A glutamate sits on a strand of our target, one negative charge beside a run of valines and isoleucines. The target is the epsilon subunit of F0F1 ATP synthase from Entomoplasmataceae, and the binder is a 126-residue nanobody. All structures and binding effects here are computed estimates, which only experiments could confirm.

Target: MGLKLRIVTPNGRFINDKVVDIVNIQSIDGDMGILEHSIPIVTALKIGVVTFREKDVTTYVHVHRGIMETDGELCTIITERLYLVDANKQRLETPHHLS

Starting binder: DVQLVESGGGLVQAGGSLRVSCAASGRTFSIIRMGWFRQAPGKEREFVAAIYWKVGFTYYADSVKGRFTISRDSAKNTVYLQMNSLKPEDTAVYYCAANTKFSPDLPLNPEDYDYWGQGTQVTVSS

Structure prediction before any mutation:
Amino acid sequence: MGLKLRIVTPNGRFINDKVVDIVNIQSIDGDMGILEHSIPIVTALKIGVVTFREKDVTTYVHVHRGIMETDGELCTIITERLYLVDANKQRLETPHHLS
Amino acid sequence: DVQLVESGGGLVQAGGSLRVSCAASGRTFSIIRMGWFRQAPGKEREFVAAIYWKVGFTYYADSVKGRFTISRDSAKNTVYLQMNSLKPEDTAVYYCAANTKFSPDLPLNPEDYDYWGQGTQVTVSS
Repeated sequence: MGLKLRIVTPNGRFINDKVVDIVNIQSIDGDMGILEHSIPIVTALKIGVVTFREKDVTTYVHVHRGIMETDGELCTIITERLYLVDANKQRLETPHHLS
Repeated sequence: DVQLVESGGGLVQAGGSLRVSCAASGRTFSIIRMGWFRQAPGKEREFVAAIYWKVGFTYYADSVKGRFTISRDSAKNTVYLQMNSLKPEDTAVYYCAANTKFSPDLPLNPEDYDYWGQGTQVTVSS
């Protein structure tokens, strides 16, 4: 098993329950890495980059204002807008859904 | 248990403003978010606005963005919906709702809210 990541926008689920190793966020309560079995957390996101890692692949997502909820099994990010970036924060083409 | 009581509804002319309130009591510490829904006669209950209790994050239906503002007063355990630039199509019973469980999705679905108030009527005349 592992931590599941869901990223939701008004246009739908950009990421739908993808199994990941870690989700890194920038929140009003500080920068955090969310792992499987974390304590329950609800926090507001800063505008900035969320990352997640699946094995050796790290994906970088620029998010607008939003919120993160986790119960330790599912990490849900709700944001008004997002786009993919590379490691240098340069904007990439962003599909409607990322598999 | 959480109990919710709405107030502040009434009759207002189109273009006018009205503020409705929702007082929460009981196990209010367990509230994750509060929402406003509305139901016009013969229509399904529709989402209006939500606020995440602890952090103050807000979310609005497209039909009310820029006109309605949800806010809270944590000292009074009360949520407000300030409704400006009111239109006849805003006429409905406005319900306050609370969710005390983690929600896996946008705050739009009434099935995700486990406590409801009795509603307050808002009527907008042309």

Numbering runs sequentially along each chain and follows no antibody scheme. The binder initially meets the target through its CDR2 and CDR3 loops. Each step makes one mutation in the running best, beginning with the starting binder.

## Step 1: p.Asp105Ile

The binder's Asp105, in CDR3, forms a salt bridge with the target's Arg13. The predicted binding verdict on p.Asp105Ile: worsened. No reliable pose emerges. Isoleucine cannot pair with a positive charge, so the missing salt bridge is the likely cause.

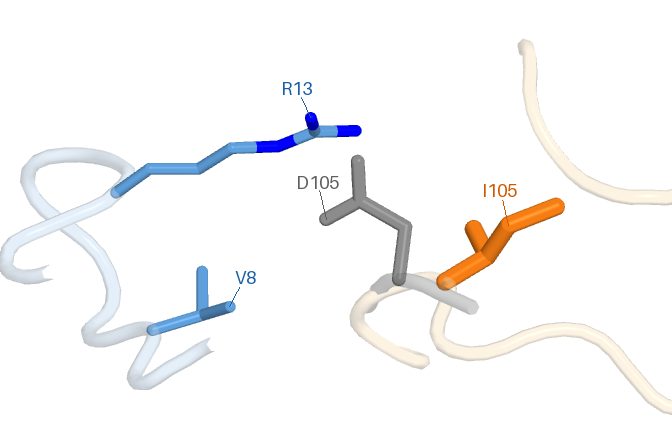
The binder's p.Asp105Ile near target Val8 and Arg13, with the old side chain gray, the new one orange and target residues blue. Here and below, any dashes link polar atoms that lie close in one sampled model; the text follows the consensus of the predictions, so the two can differ.

## Step 2: p.Tyr59Gly

Tyr59, in the binder's CDR2, just grazes the target's Pro10. Given p.Tyr59Gly, the binder is predicted to bind worse. Its placement becomes uncertain. Glycine removes the ring and loosens the backbone, either of which could matter more than that faint contact suggests.

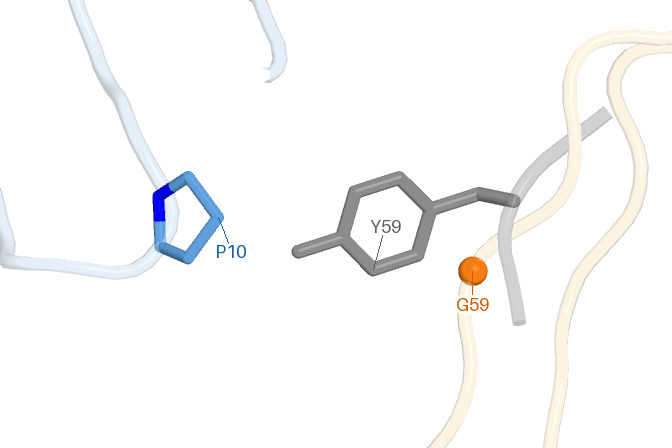
p.Tyr59Gly beside target Pro10.

## Step 3: p.Tyr52Phe

Tyr52, also in CDR2, rests against the target's Ile67. The binder bearing p.Tyr52Phe is predicted to engage less tightly than the running best. It finds no convincing pose. Only a hydroxyl is gone, and the packing contact does not explain why that matters.

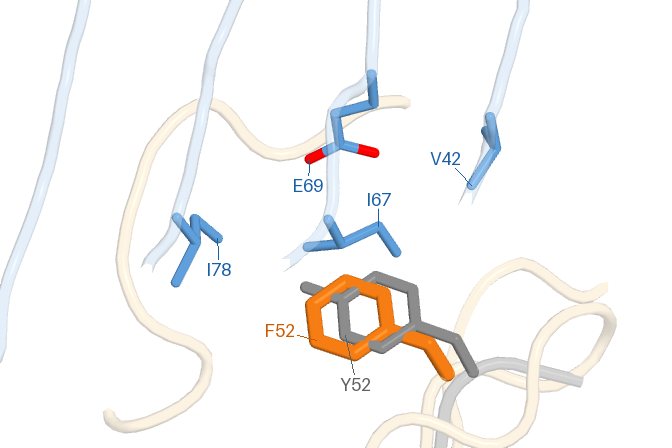
p.Tyr52Phe with target Val42, Ile67, Glu69 and Ile78.

## Step 4: p.Phe57Tyr

The binder's Phe57 lies across target Arg65, Gly66 and Ile67. With p.Phe57Tyr, computed binding worsens. No dependable complex forms. This spot may prefer a wholly nonpolar ring, since a hydroxyl needs both room and a hydrogen-bond partner.

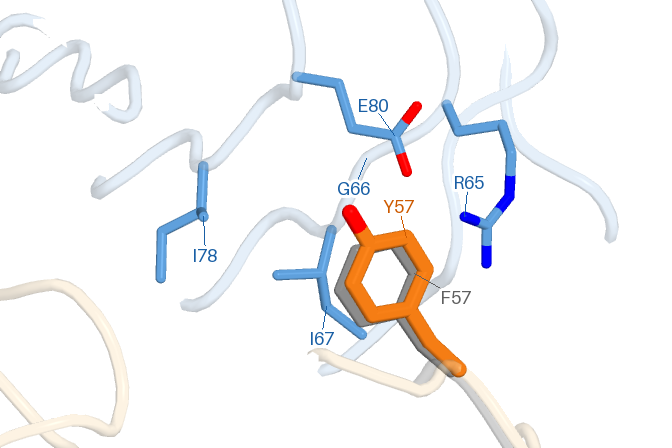
p.Phe57Tyr with target Arg65, Gly66 and Ile67.

## Step 5: p.Phe102Lys

Phe102, in CDR3, covers target Pro40, Val42, Glu69, Thr70 and Asp71. If the binder is given p.Phe102Lys, it is expected to bind worse. The pose is left unresolved. Lysine might seem a match for the two acids, but it probably cannot replace the ring's broad packing.

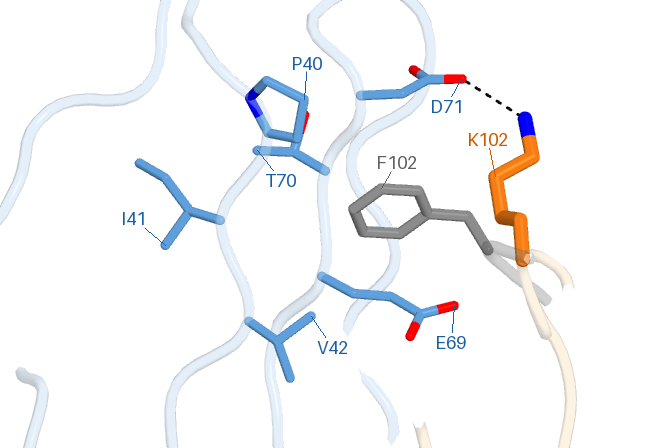
p.Phe102Lys with target Pro40, Val42, Glu69 and Asp71.

## Step 6: p.Val55His

The binder's Val55 nestles against target Thr43 and Ala44. Carrying p.Val55His, the binder is expected to hold less tightly than the running best. It cannot be placed with confidence. Histidine is larger and more polar, plausibly a poor fit against these small residues.

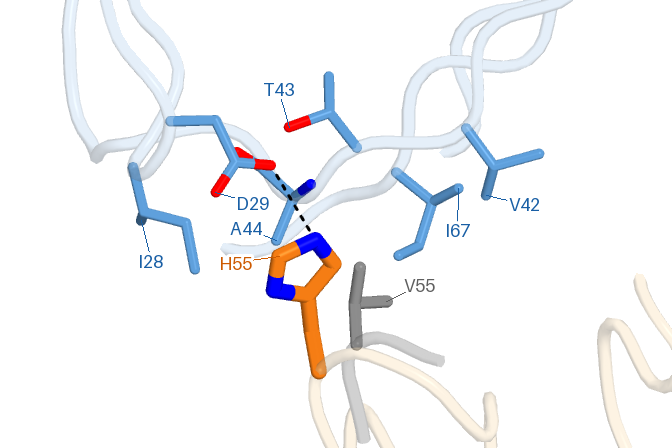
p.Val55His with target Ile28, Thr43 and Ala44.

## Step 7: p.Ser103Trp

Ser103, in CDR3, makes only glancing contact with the target's Glu69. The modelled verdict on p.Ser103Trp: worsened. No trustworthy pose results. Serine has little contact to lose, so the bulky replacement may instead disturb the loop's shape.

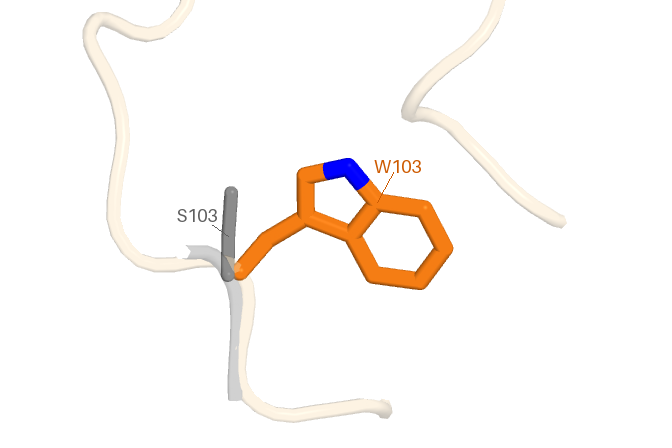
p.Ser103Trp, with no target residue close enough to draw.

## Step 8: p.Pro104Ala

The binder's Pro104 touches target Leu74 and hydrogen-bonds through its backbone to Arg6. Given p.Pro104Ala, the binder is predicted to bind better.

Alanine keeps the Arg6 bond, adds a backbone bond to the target's Glu69, and packs against Thr76 in place of Leu74. Unlike proline, it has a backbone NH to donate, which plausibly explains the gain. The mutation joins the running best.

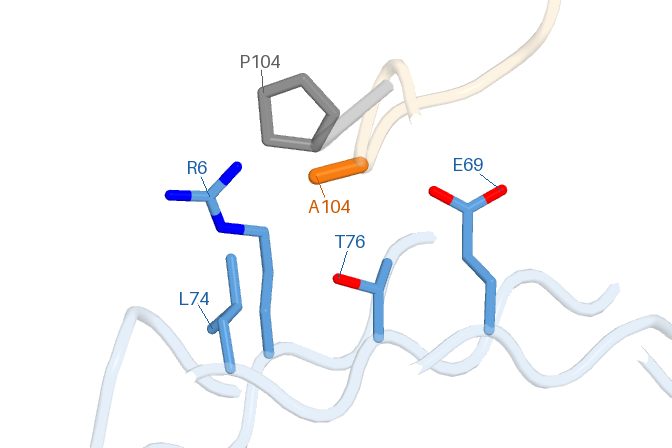
p.Pro104Ala with target Arg6, Glu69, Leu74 and Thr76.

## Step 9: p.Ala104Tyr

The binder's new Ala104 bonds to target Arg6 and Glu69 and touches Thr76. With p.Ala104Tyr, the binder is predicted to engage less tightly than the running best.

Tyrosine keeps those contacts, packs against target Glu69, Thr70, Asp71 and Leu74, and hydrogen-bonds to the Asp71 backbone. But the binder's Phe102 loses Asp71, and Ser103 loses its backbone bond to Glu69. The ring seems to gain contacts at its neighbours' expense.

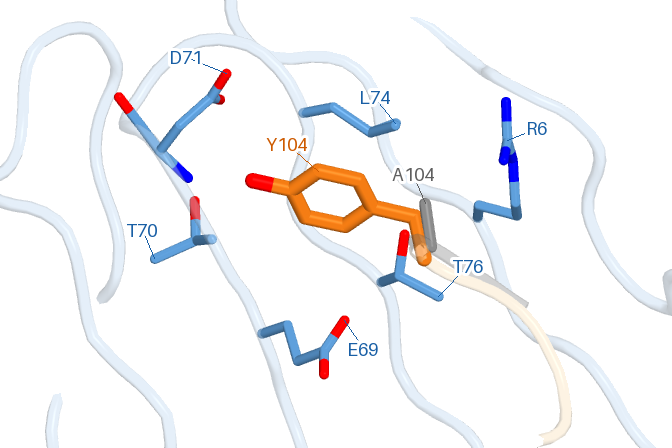
p.Ala104Tyr with target Glu69, Thr70, Asp71 and Leu74.

## Step 10: p.Ser103Asn

In the running best, the binder's Ser103 makes a backbone hydrogen bond to target Glu69. Predicted binding with p.Ser103Asn worsens.

Asparagine instead bonds through its backbone to target Arg6 and touches Leu74, while the binder's Ala104 loses its Arg6 bond. The loop appears to slip along the target. As with tryptophan, a side chain larger than serine may upset its alignment.

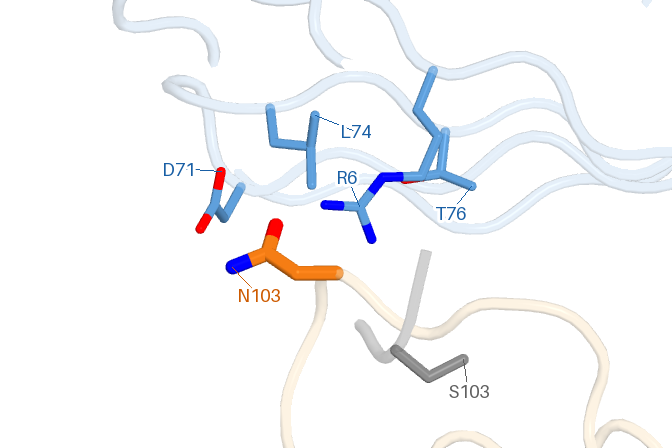
p.Ser103Asn with target Arg6 and Leu74, the old binder laid onto the new pose.

## Step 11: p.Leu106Phe

Leu106, in CDR3, sits against target Val8 and Ile78. If the binder takes p.Leu106Phe, it is expected to bind worse.

The ring keeps both contacts and adds target Thr9, Pro10 and Thr79, while the binder's Tyr59 settles against Glu80. However, binder Ala104 loses its backbone bond to target Glu69. The extra bulk may shift CDR3, costing more than the added packing returns.

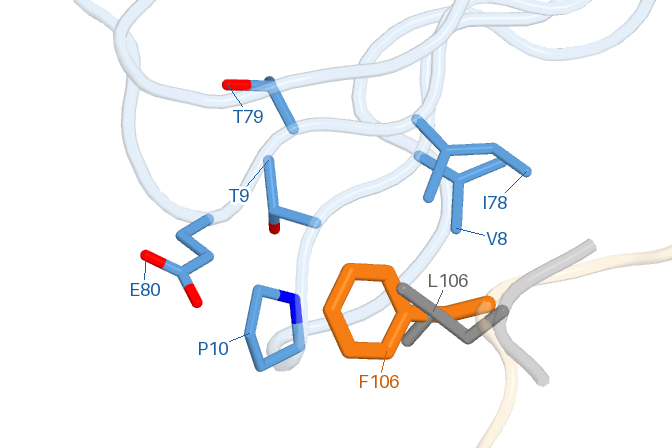
p.Leu106Phe with target Val8, Thr9, Pro10, Ile78 and Thr79.

## Step 12: p.Phe57Gln

The binder's Phe57 still spans target Arg65, Gly66 and Ile67. The binder bearing p.Phe57Gln is expected to engage far less tightly than the running best. No credible pose remains. Together with the tyrosine result, this suggests the patch wants a flat side chain without polar groups.

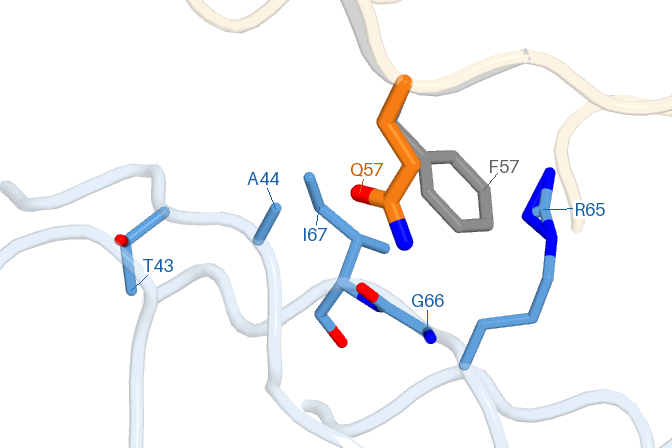
p.Phe57Gln, laid onto the earlier pose, with target Arg65, Gly66 and Ile67.

## Step 13: p.Tyr59Asn

The binder's Tyr59 now brushes target Pro10 and Glu80. The computed verdict on p.Tyr59Asn: much worsened. The pose is again uncertain. Asparagine is short and polar, and like glycine it offers no ring to lay against the proline.

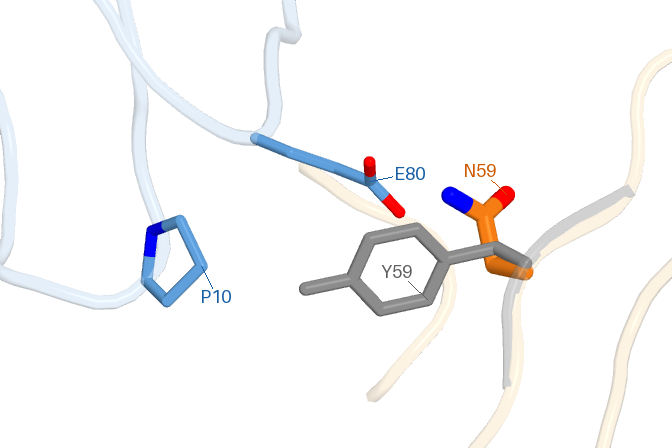
p.Tyr59Asn, laid onto the earlier pose, with target Pro10 and Glu80.

## Step 14: p.Tyr59Lys

Tyr59 remains in the binder, lightly touching target Pro10 and Glu80. Given p.Tyr59Lys, the binder is predicted to bind far worse. No firm placement emerges. Lysine could in principle pair with Glu80, but length and charge apparently cannot substitute for an aromatic face.

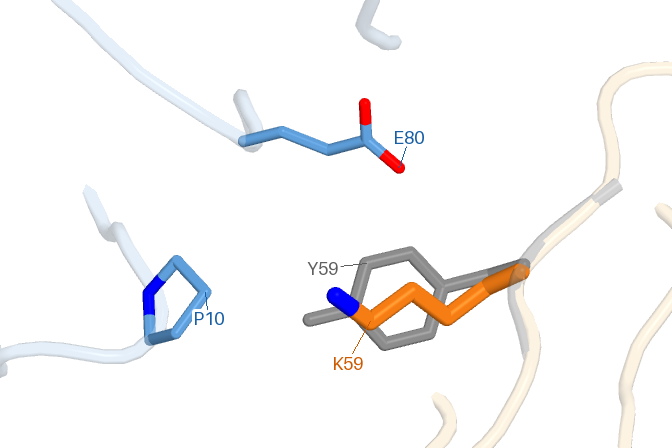
p.Tyr59Lys, laid onto the earlier pose, with target Pro10 and Glu80.

## Step 15: p.Tyr52Phe

The binder's Tyr52 still leans on target Ile67, and p.Tyr52Phe is now made with Ala104 present. This binder is predicted to engage far less tightly than the running best. Once more it lacks a reliable pose. The hydroxyl seems to matter in both backgrounds, for reasons the contacts do not reveal.

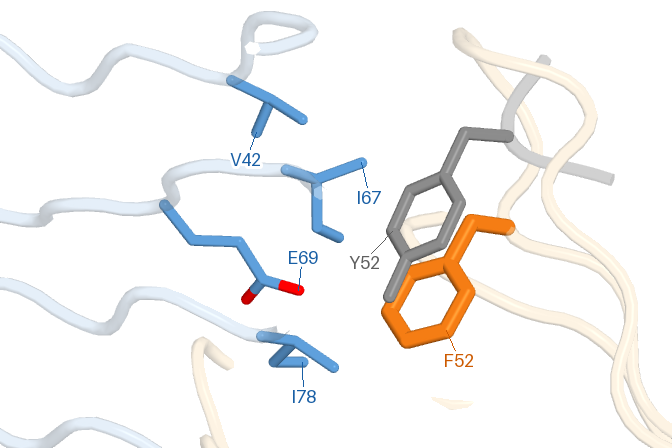
p.Tyr52Phe with target Val42, Ile67, Glu69 and Ile78.

## Step 16: p.Tyr59Trp

The binder's Tyr59 only skims target Pro10 and Glu80. The predicted verdict on p.Tyr59Trp: greatly improved.

Tryptophan packs against both residues and also reaches target Ile78 and Thr79. Its double ring likely fills space that tyrosine leaves open, and aromatic faces stack well on proline. That reading also fits the losses with glycine, asparagine and lysine. The running best now carries Trp59 and Ala104.

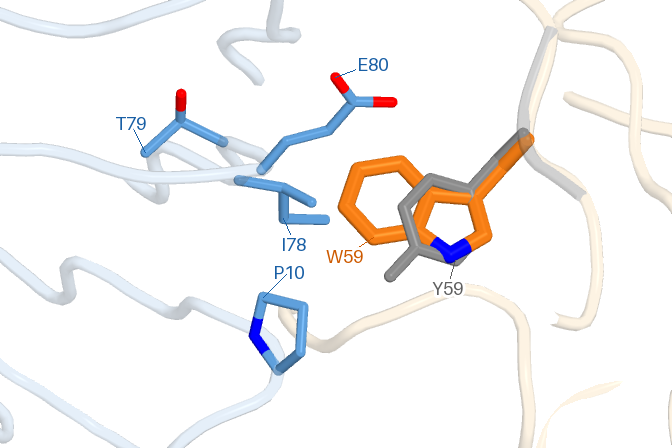
p.Tyr59Trp with target Pro10, Ile78, Thr79 and Glu80.

## Step 17: p.Tyr52Arg

Tyr52 continues to press on the target's Ile67. If the binder is given p.Tyr52Arg, it is expected to bind far worse. No convincing complex appears. Since phenylalanine also fares poorly, the position may need ring and hydroxyl together, and arginine supplies neither.

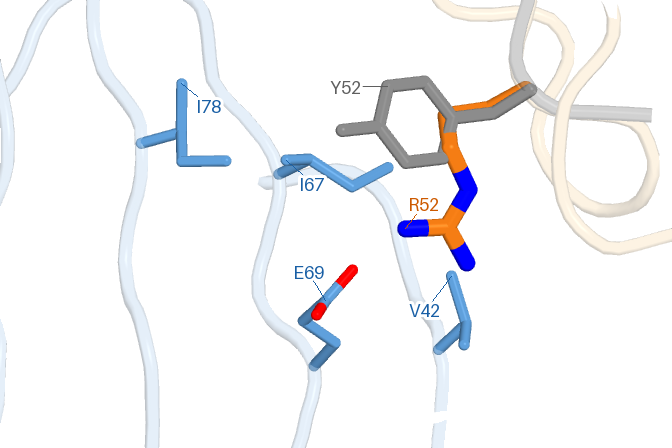
p.Tyr52Arg, laid onto the earlier pose, with target Val42, Ile67, Glu69 and Ile78.

## Step 18: p.Phe102Val

The binder's Phe102 still covers target Pro40, Val42, Glu69, Thr70 and Asp71. With p.Phe102Val, the modelled grip is looser than that of the running best.

Valine reaches only Glu69 and Thr70, and the binder's Ala104 loses its backbone bond to Glu69. Being hydrophobic is apparently not enough: valine, like lysine, lacks the ring's breadth.

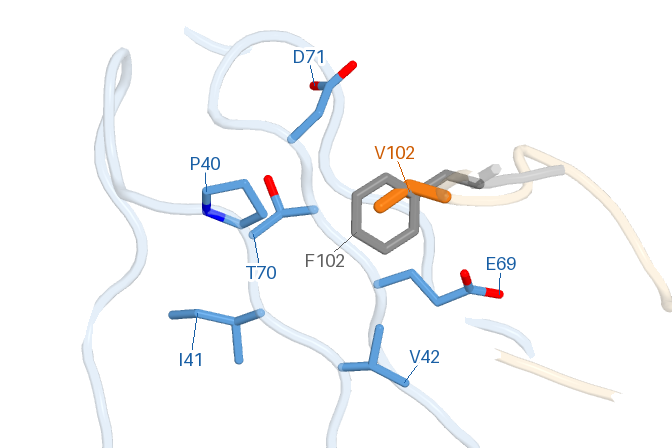
p.Phe102Val with target Pro40, Val42, Glu69, Thr70 and Asp71.

## Step 19: p.Ile32Gln

Ile32, in the binder's CDR1, has only a faint contact with target Val42. The computed verdict on p.Ile32Gln: worsened.

Glutamine keeps that faint contact, but binder Val55 loses target Ala44, and binder Ala104 loses both its Glu69 bond and its Thr76 packing. The isoleucine may help by supporting the other two loops.

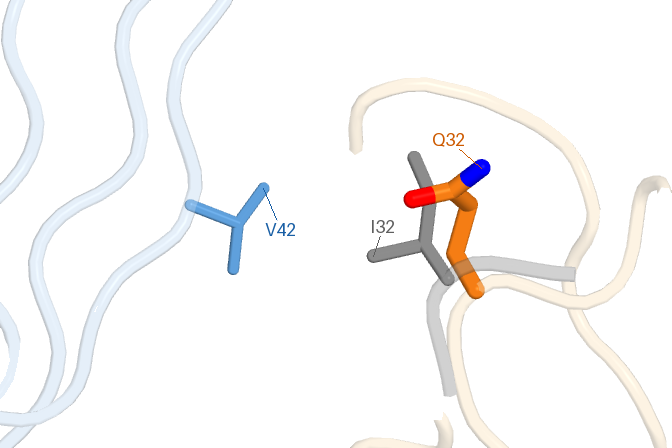
p.Ile32Gln beside target Val42.

## What this target wants

The best design overall is p.Tyr59Trp + p.Pro104Ala. It has a confidently modelled interface and is predicted to bind far better than the starting binder.

Final binder: DVQLVESGGGLVQAGGSLRVSCAASGRTFSIIRMGWFRQAPGKEREFVAAIYWKVGFTWYADSVKGRFTISRDSAKNTVYLQMNSLKPEDTAVYYCAANTKFSADLPLNPEDYDYWGQGTQVTVSS

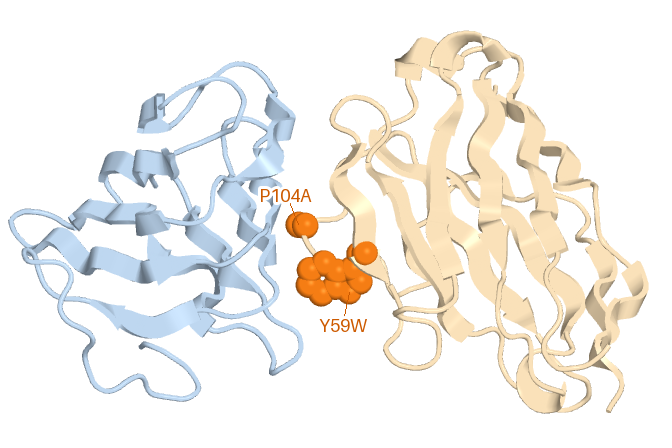
The final complex, with the target pale blue, the binder pale orange and the side chains of p.Tyr59Trp + p.Pro104Ala as orange spheres.

The predictions favor a binder with four well-placed aromatic side chains. Trp59 covers the target's Pro10 and Ile78 through Glu80, Phe57 lies along Arg65 through Ile67, Tyr52 also meets Ile67, and Phe102 spans Pro40, Val42 and Glu69 through Asp71. Around these rings, the predictions favor aliphatic residues: Val55 against target Ile28 and Ala44, Leu106 against Val8, Thr9 and Ile78, and Ile32 in apparent support.

They also favor small residues at binder positions 103 and 104, whose backbone bonds to target Glu69, with Ala104 also reaching Arg6. The binder's Thr58 adds a backbone bond to target Arg65. Asp105 looks worth keeping, although its starting salt bridge is not among the final contacts.

The changes to avoid, on these predictions, are swapping the rings for polar or charged side chains, removing the hydroxyl at 52 or adding one at 57, and adding bulk at 55, 103, 104 or 106. Extra contacts seem to pay when they fill open space, and to cost when they disturb CDR3's hold on the target's Glu69.